User: A tryptophan sits among the aromatic side chains on one face of my target, a bacterial CSD domain-containing protein. What does that site want from a nanobody?

Target: MEHGTVKWFNAEKGYGFITREDGSDVFVHFSAIQGDGYKTLEEGQSVTFDIEESDRGPQAVNVVKD

Starting nanobody: QVQLQESGGGLVQPGGSLRLSCAASGFTIGDSFMYWVRQAPEKGLEWVSTIFGPENPITYKESVKGRFTVSRDNAKNTLYLQMNSLKPEDAAQYYCATDDPDSGPYEMDYRGQGTQVTVSS

Predicted complex (target, then binder):
Amino acid sequence: MEHGTVKWFNAEKGYGFITREDGSDVFVHFSAIQGDGYKTLEEGQSVTFDIEESDRGPQAVNVVKD
Amino acid sequence: QVQLQESGGGLVQPGGSLRLSCAASGFTIGDSFMYWVRQAPEKGLEWVSTIFGPENPITYKESVKGRFTVSRDNAKNTLYLQMNSLKPEDAAQYYCATDDPDSGPYEMDYRGQGTQVTVSS
Repeated sequence: MEHGTVKWFNAEKGYGFITREDGSDVFVHFSAIQGDGYKTLEEGQSVTFDIEESDRGPQAVNVVKD
Repeated sequence: QVQLQESGGGLVQPGGSLRLSCAASGFTIGDSFMYWVRQAPEKGLEWVSTIFGPENPITYKESVKGRFTVSRDNAKNTLYLQMNSLKPEDAAQYYCATDDPDSGPYEMDYRGQGTQVTVSS
């Protein structure tokens, strides 16, 4: 579980990037956003998430708006 | 028609450097997610790095951070991978890859033939 800040998110395309606490960025797809509301994020939004590692690289999963 | 052609591989000693090139045609690399991936003998594909757009950070597999640098030349529609401080575990066939626009990011629908990097003392 990590905390971070949304760098940007394109609601039309459904993806963006989250800046991690160490200053690096990680990709986020809208399907990883949890909750009952709209599956979008806003620049500067604080979030809590996990990192899923794969042979295609890291992605943010289980993304919850703080 | 999407085509990718890697070049620049070769044999180097540990600690050496190589610069790989990926010539792209049939699409504009500046508007696409581009990836470097690699495959060692008897292993699966391993993601190395991702680049997307001029405003997005380049991301790297942890084991290559600080040693590898991705860049691109939009005028030449060419992606580069500068590899420094090469280690034996970096030896692999290196591919650049991109997604079909209809597939979305990280699908890696297209890749080139690859270029071989060999690291030995």

Advisor: All structures and binding outcomes here are computed, not measured. Numbering runs sequentially along each chain, not by an antibody scheme. The target's strands display Trp8, Tyr15, Phe17 and Phe27, while a loop carries Asp55 and Arg56. The nanobody meets them with all three CDR loops and framework Trp47. Each round is compared with the reference, the best design so far.

User: What do Phe33→Trp and Pro57→Ala do to the nanobody?

Advisor: Computed binding goes down. In the reference, CDR1's Phe33 rests against target Tyr15, Phe17 and Phe27, and CDR2's Pro57 against target Asp25. The variant cannot be placed reliably, and neither substitution can be singled out.

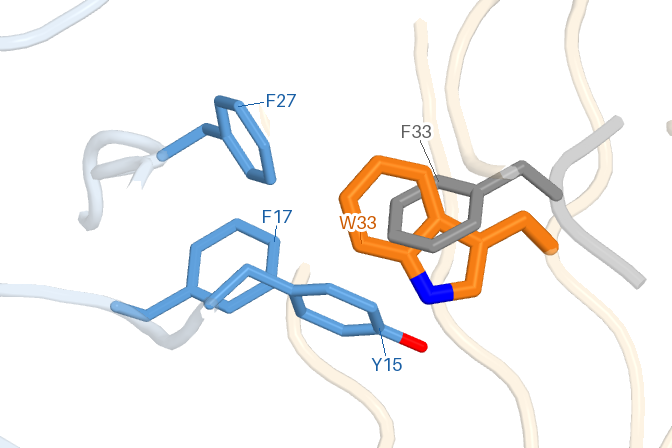
Phe33→Trp, with the old side chain gray, the new one orange, and target Tyr15, Phe17 and Phe27 blue. The close-ups each come from a single predicted structure, whose polar contacts are dashed; only those that persist from model to model count as bonds in the text.

User: And Met108→Thr?

Advisor: It brings a predicted loss. Met108, in CDR3, lies against target Arg56. The new pose is uncertain, but threonine may be too short and polar to replace that contact.

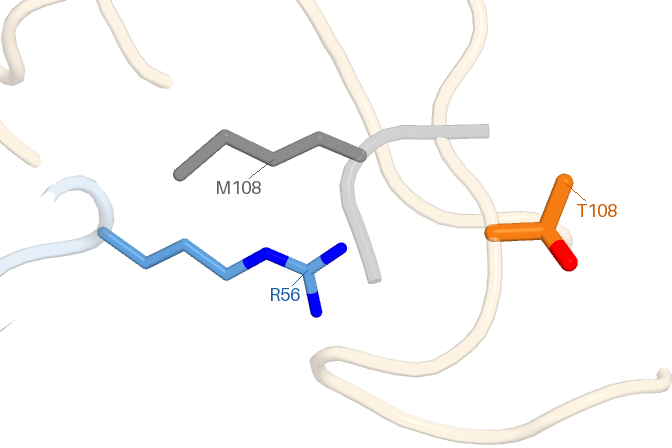
Met108→Thr beside target Arg56, overlaid on the earlier pose.

User: How about Phe52→Met with Tyr106→Val?

Advisor: Computed binding falls, leaving no dependable pose. CDR2's Phe52 touches target Trp8 and Tyr15, while CDR3's Tyr106 meets target Phe27 and hydrogen-bonds through its backbone to Arg56. Losing either ring could be responsible.

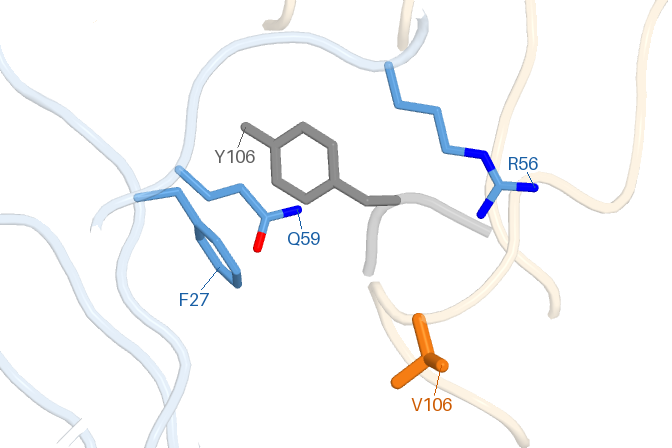
Tyr106→Val overlaid on the earlier pose, with target Phe27, Arg56 and Gln59.

User: What about Phe52→Tyr with Asn56→Asp?

Advisor: Computed binding holds about level, so the start remains the reference. Residue 52 shifts from target Trp8 and Tyr15 to Phe17 and Phe27. Asp56 touches target Trp8 and Phe17 but lacks asparagine's hydrogen bond to Trp8. Binder Tyr106 gains one to the backbone of target Pro58, so the changes may offset each other.

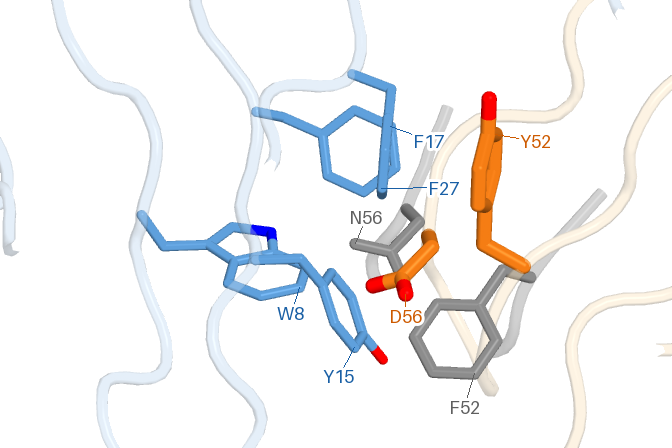
Phe52→Tyr and Asn56→Asp among target Trp8, Tyr15, Phe17 and Phe27.

User: And Pro57→Phe?

Advisor: Computed binding goes up, making this the reference. Proline touches only target Asp25, whereas phenylalanine also reaches Phe17 and Val26, and binder Phe52 picks up Phe17 too. Covering more nonpolar surface probably outweighs binder Asn56 losing its hold on target Trp8.

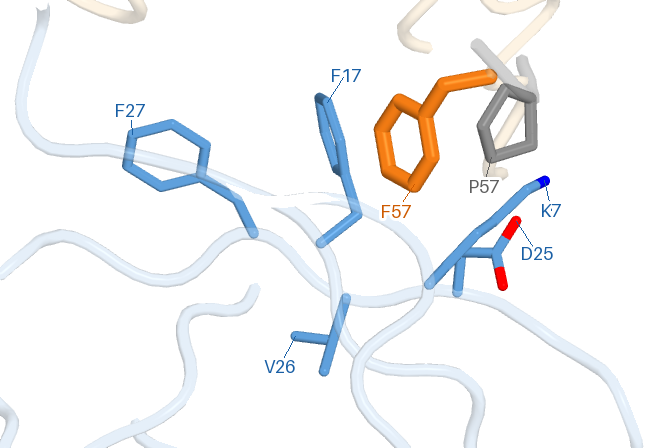
Pro57→Phe with target Lys7, Phe17, Asp25, Val26 and Phe27.

User: What comes of Phe52→Tyr with Pro105→Tyr?

Advisor: A large predicted loss, with no trustworthy pose. In the reference, Phe52 contacts target Trp8 and Phe17, and CDR3's Pro105 sits against target Tyr15 and Phe27. Tyrosine may be too bulky at 105, though this round cannot separate the substitutions.

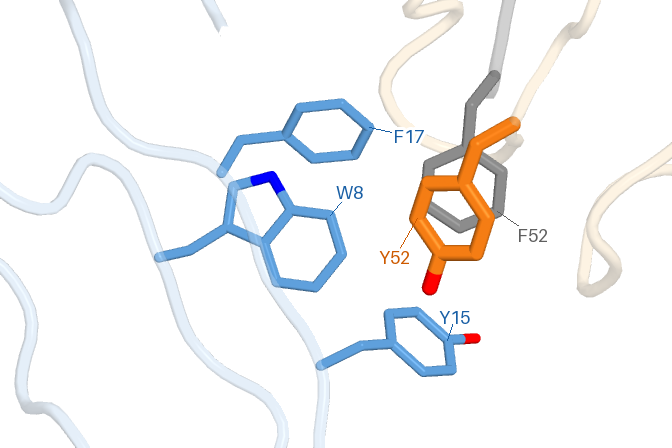
Phe52→Tyr near target Trp8, Tyr15 and Phe17.

User: And Phe57→Thr with Tyr106→Gly?

Advisor: Computed binding drops. Thr57 keeps target Phe17 and Asp25 and hydrogen-bonds to Trp8, but gives up Val26. Gly106 retains the backbone bond to target Arg56 but has no ring to cover Phe27. Binder Trp47 also loses its backbone bond to target Asp55. The new polar contact apparently cannot repay these losses.

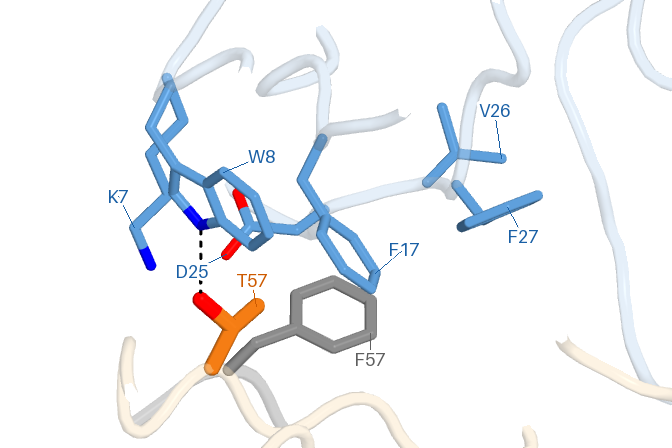
Phe57→Thr with target Trp8, Phe17, Asp25 and Val26.

User: What does Thr59→Lys do?

Advisor: Computed binding goes down sharply. Thr59, in CDR2, only grazes target Asp25, and the variant has no reliable placement, so the contacts do not explain the loss.

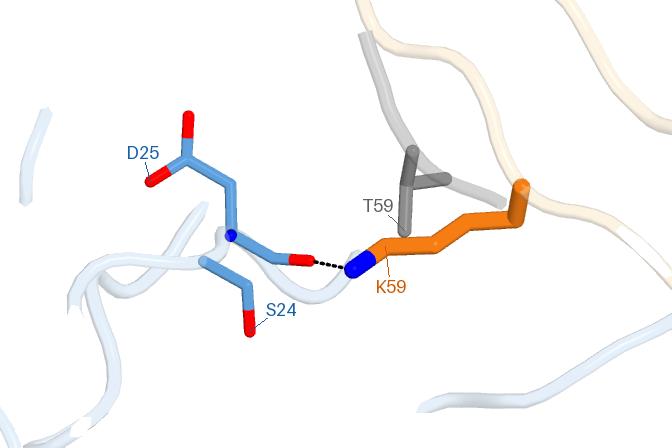
Thr59→Lys near target Ser24 and Asp25.

User: And Pro105→Thr?

Advisor: The predicted loss is large. Proline fits against target Tyr15 and Phe27, while threonine's position is unresolved. Since the variant with tyrosine here also fares badly, proline's compact, rigid ring may both suit those aromatics and shape CDR3.

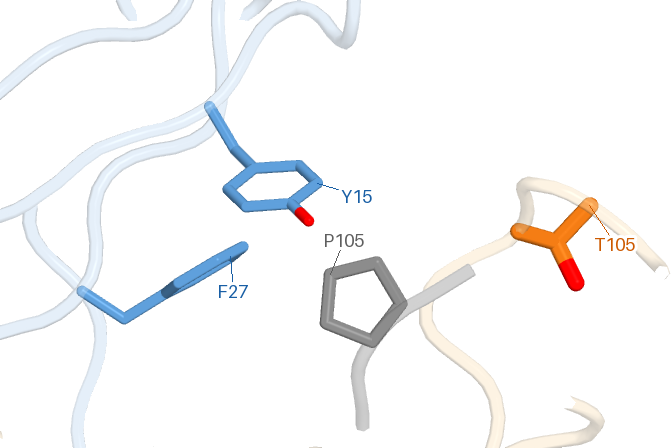
Pro105→Thr overlaid on the earlier pose, beside target Tyr15 and Phe27.

User: What about Phe52→Tyr alone?

Advisor: Computed binding is essentially unchanged, and the reference keeps Phe52. Tyrosine preserves the contacts with target Trp8 and Phe17 and adds a hydrogen bond to Lys13, perhaps worth little in competition with water. This points to Pro105→Tyr as the damaging half of the earlier pair.

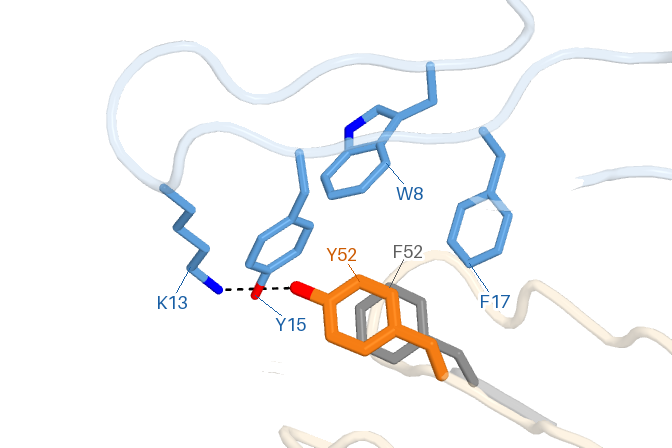
Phe52→Tyr with target Trp8, Lys13, Tyr15 and Phe17.

User: How do Gly104→Arg and Glu107→Ser fare?

Advisor: They give a predicted gain, and both CDR3 substitutions enter the reference. Arg104 reaches target His29, where glycine makes no lasting contact. Ser107 gives up glutamate's salt bridge to target Arg56 and merely brushes it. That bridge seems dispensable here, though neither substitution can take sole credit.

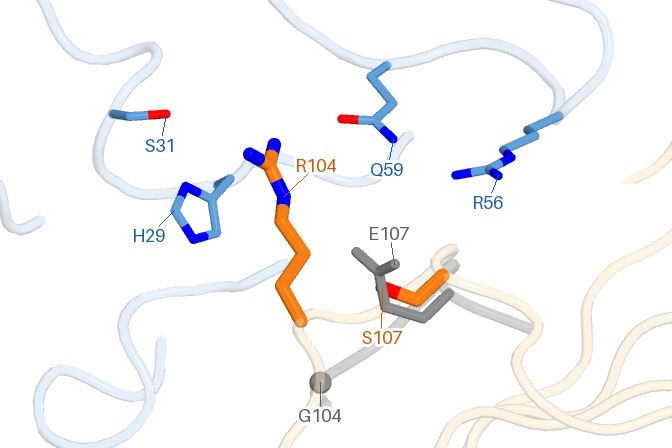
Gly104→Arg and Glu107→Ser with target His29, Ser31, Arg56 and Gln59.

User: And Ser107→Gln with Met108→Val?

Advisor: Computed binding falls steeply, and no convincing pose emerges. Ser107 hardly meets target Arg56, whereas Met108 leans on it. As with threonine, a short branched residue at 108 may fit poorly, but glutamine could contribute.

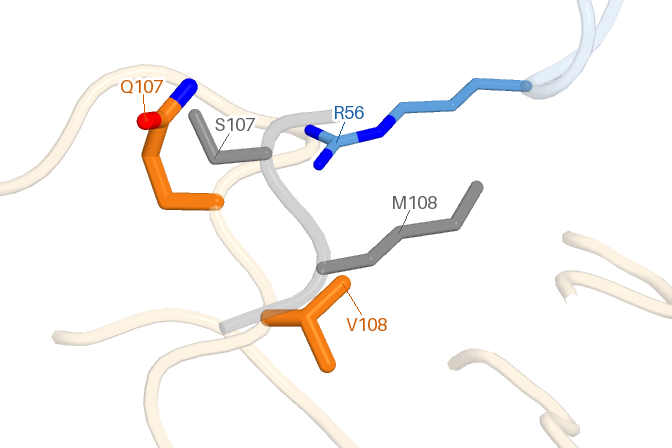
Ser107→Gln and Met108→Val beside target Arg56.

User: What about Thr59→Leu with Tyr106→Trp?

Advisor: That is a large predicted loss. In the reference, Thr59 skims target Asp25 and Tyr106 rests on target Phe27. Both replacements are bigger, but without a credible pose, crowding is only a guess.

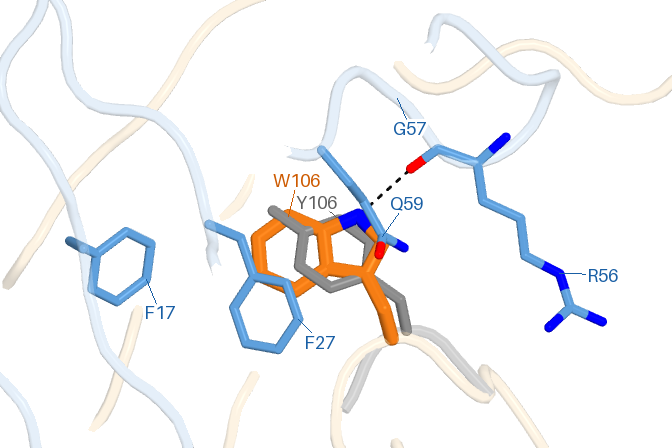
Tyr106→Trp with target Phe17, Phe27, Arg56, Gly57 and Gln59.

User: And Glu55→Met with Tyr106→Ile?

Advisor: Computed binding goes far down. CDR2's residue 55 keeps target Trp8 and adds Phe17, while residue 106 keeps target Phe27 and adds packing and a backbone hydrogen bond to Arg56. Binder Trp47, however, loses its backbone bond to target Asp55, which may matter more than the added contacts.

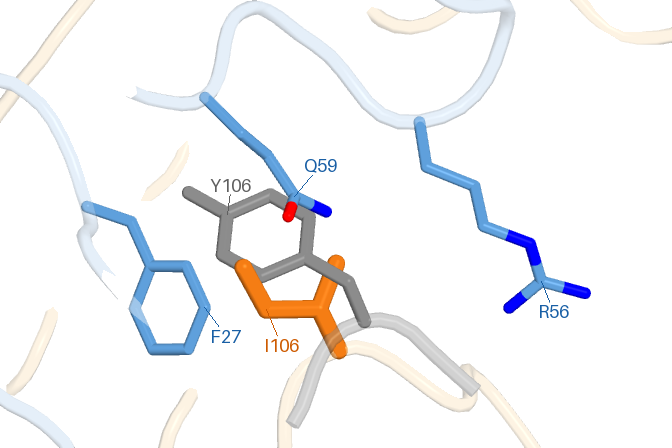
Tyr106→Ile with target Phe27, Arg56 and Gln59.

User: What do Phe52→Val and Arg104→Met do?

Advisor: Computed binding rises sharply, and this becomes the reference. Val52 keeps target Tyr15 and Phe17 but releases Trp8, and Met104 touches target His29 as arginine does. Binder Glu55 gains hydrogen bonds to target Asn10 and Tyr15, and framework Leu45 reaches target Asp55, although binder Phe33 leaves Phe17. The smaller valine may let CDR2 settle differently, but removing the charge at 104 could also help.

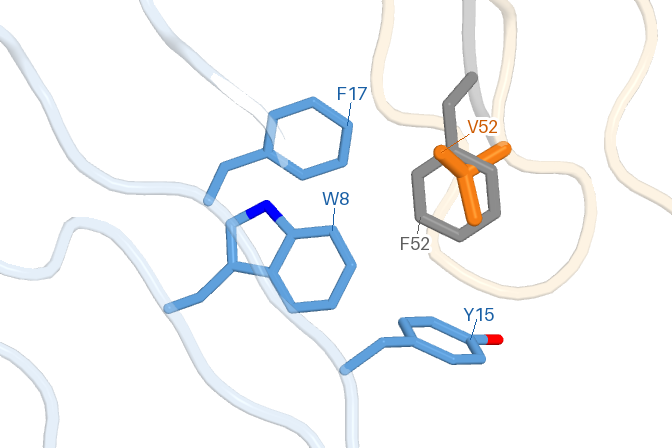
Phe52→Val among target Trp8, Tyr15 and Phe17.

User: And Tyr106→Phe?

Advisor: A large predicted loss follows. Either ring contacts target Phe27, yet binder Glu55 loses its hydrogen bonds to target Asn10 and Tyr15, along with its packing against Tyr15. The hydroxyl may help set the overall pose, though the local contacts do not show how.

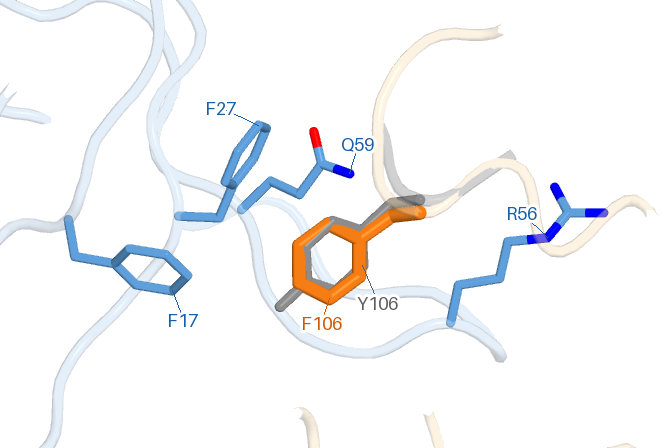
Tyr106→Phe with target Phe17, Phe27, Arg56 and Gln59.

User: How about Thr59→Gly?

Advisor: Computed binding drops a long way. Thr59 now rests against target Phe17, a contact glycine cannot keep. Binder Leu45 loses target Asp55, and binder Glu55 loses target Trp8 and its bond to Asn10. Binder Lys65 gains a salt bridge to target Asp22 but nears the like-charged Arg20. Threonine may help hold the nanobody in register.

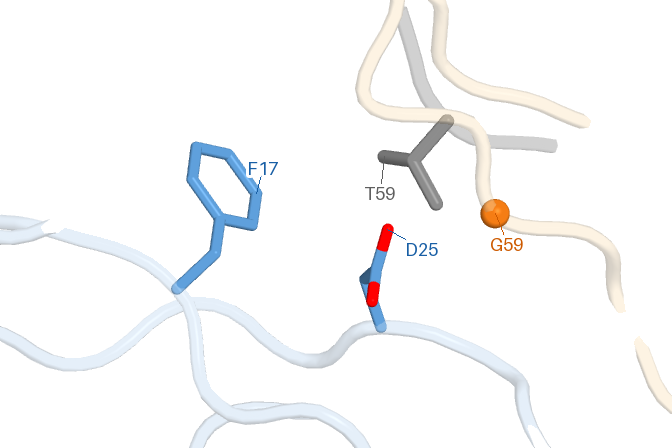
Thr59→Gly near target Phe17 and Asp25.

User: Which design ranks best overall?

Advisor: The one carrying Phe52→Val, Pro57→Phe, Gly104→Met and Glu107→Ser, a large predicted gain over the start with a confidently modelled interface.

Its sequence: QVQLQESGGGLVQPGGSLRLSCAASGFTIGDSFMYWVRQAPEKGLEWVSTIVGPENFITYKESVKGRFTVSRDNAKNTLYLQMNSLKPEDAAQYYCATDDPDSMPYSMDYRGQGTQVTVSS

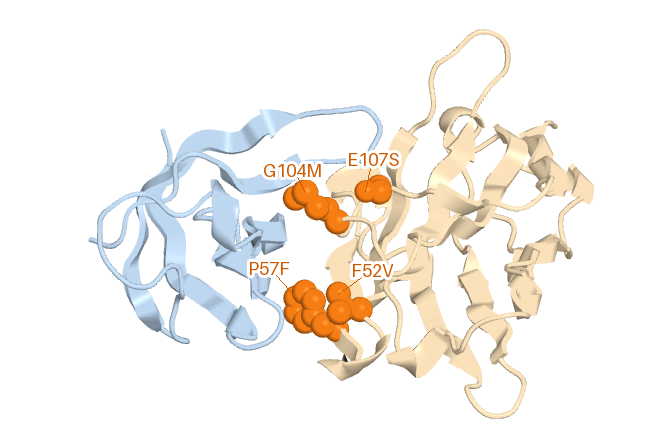
The final complex, with the target pale blue, the binder pale orange and side chains differing from the start as orange spheres.

User: So what does this target want?

Advisor: The predictions favor nonpolar cover for its aromatic face: binder Phe33 on Tyr15 and Phe27, a large ring at 57 on Trp8 and Phe17, compact Val52 and Thr59 on Phe17, and Pro105 and Tyr106 on Phe27. Binder Glu55 adds hydrogen bonds to target Asn10 and Tyr15, and a long side chain at 104 reaches target His29. The target's Asp55–Arg56 loop is held by binder Leu45, Trp47, Met108 and the backbone of Ser107. The choices at 52, 104 and 107 are supported only in pairs.

They disfavor replacing Pro105, shortening Met108, or swapping Thr59 for something much longer or smaller. Every variant lacking Tyr106 loses computed binding, even with phenylalanine there. An extra contact is best judged by what happens to the rest of the interface.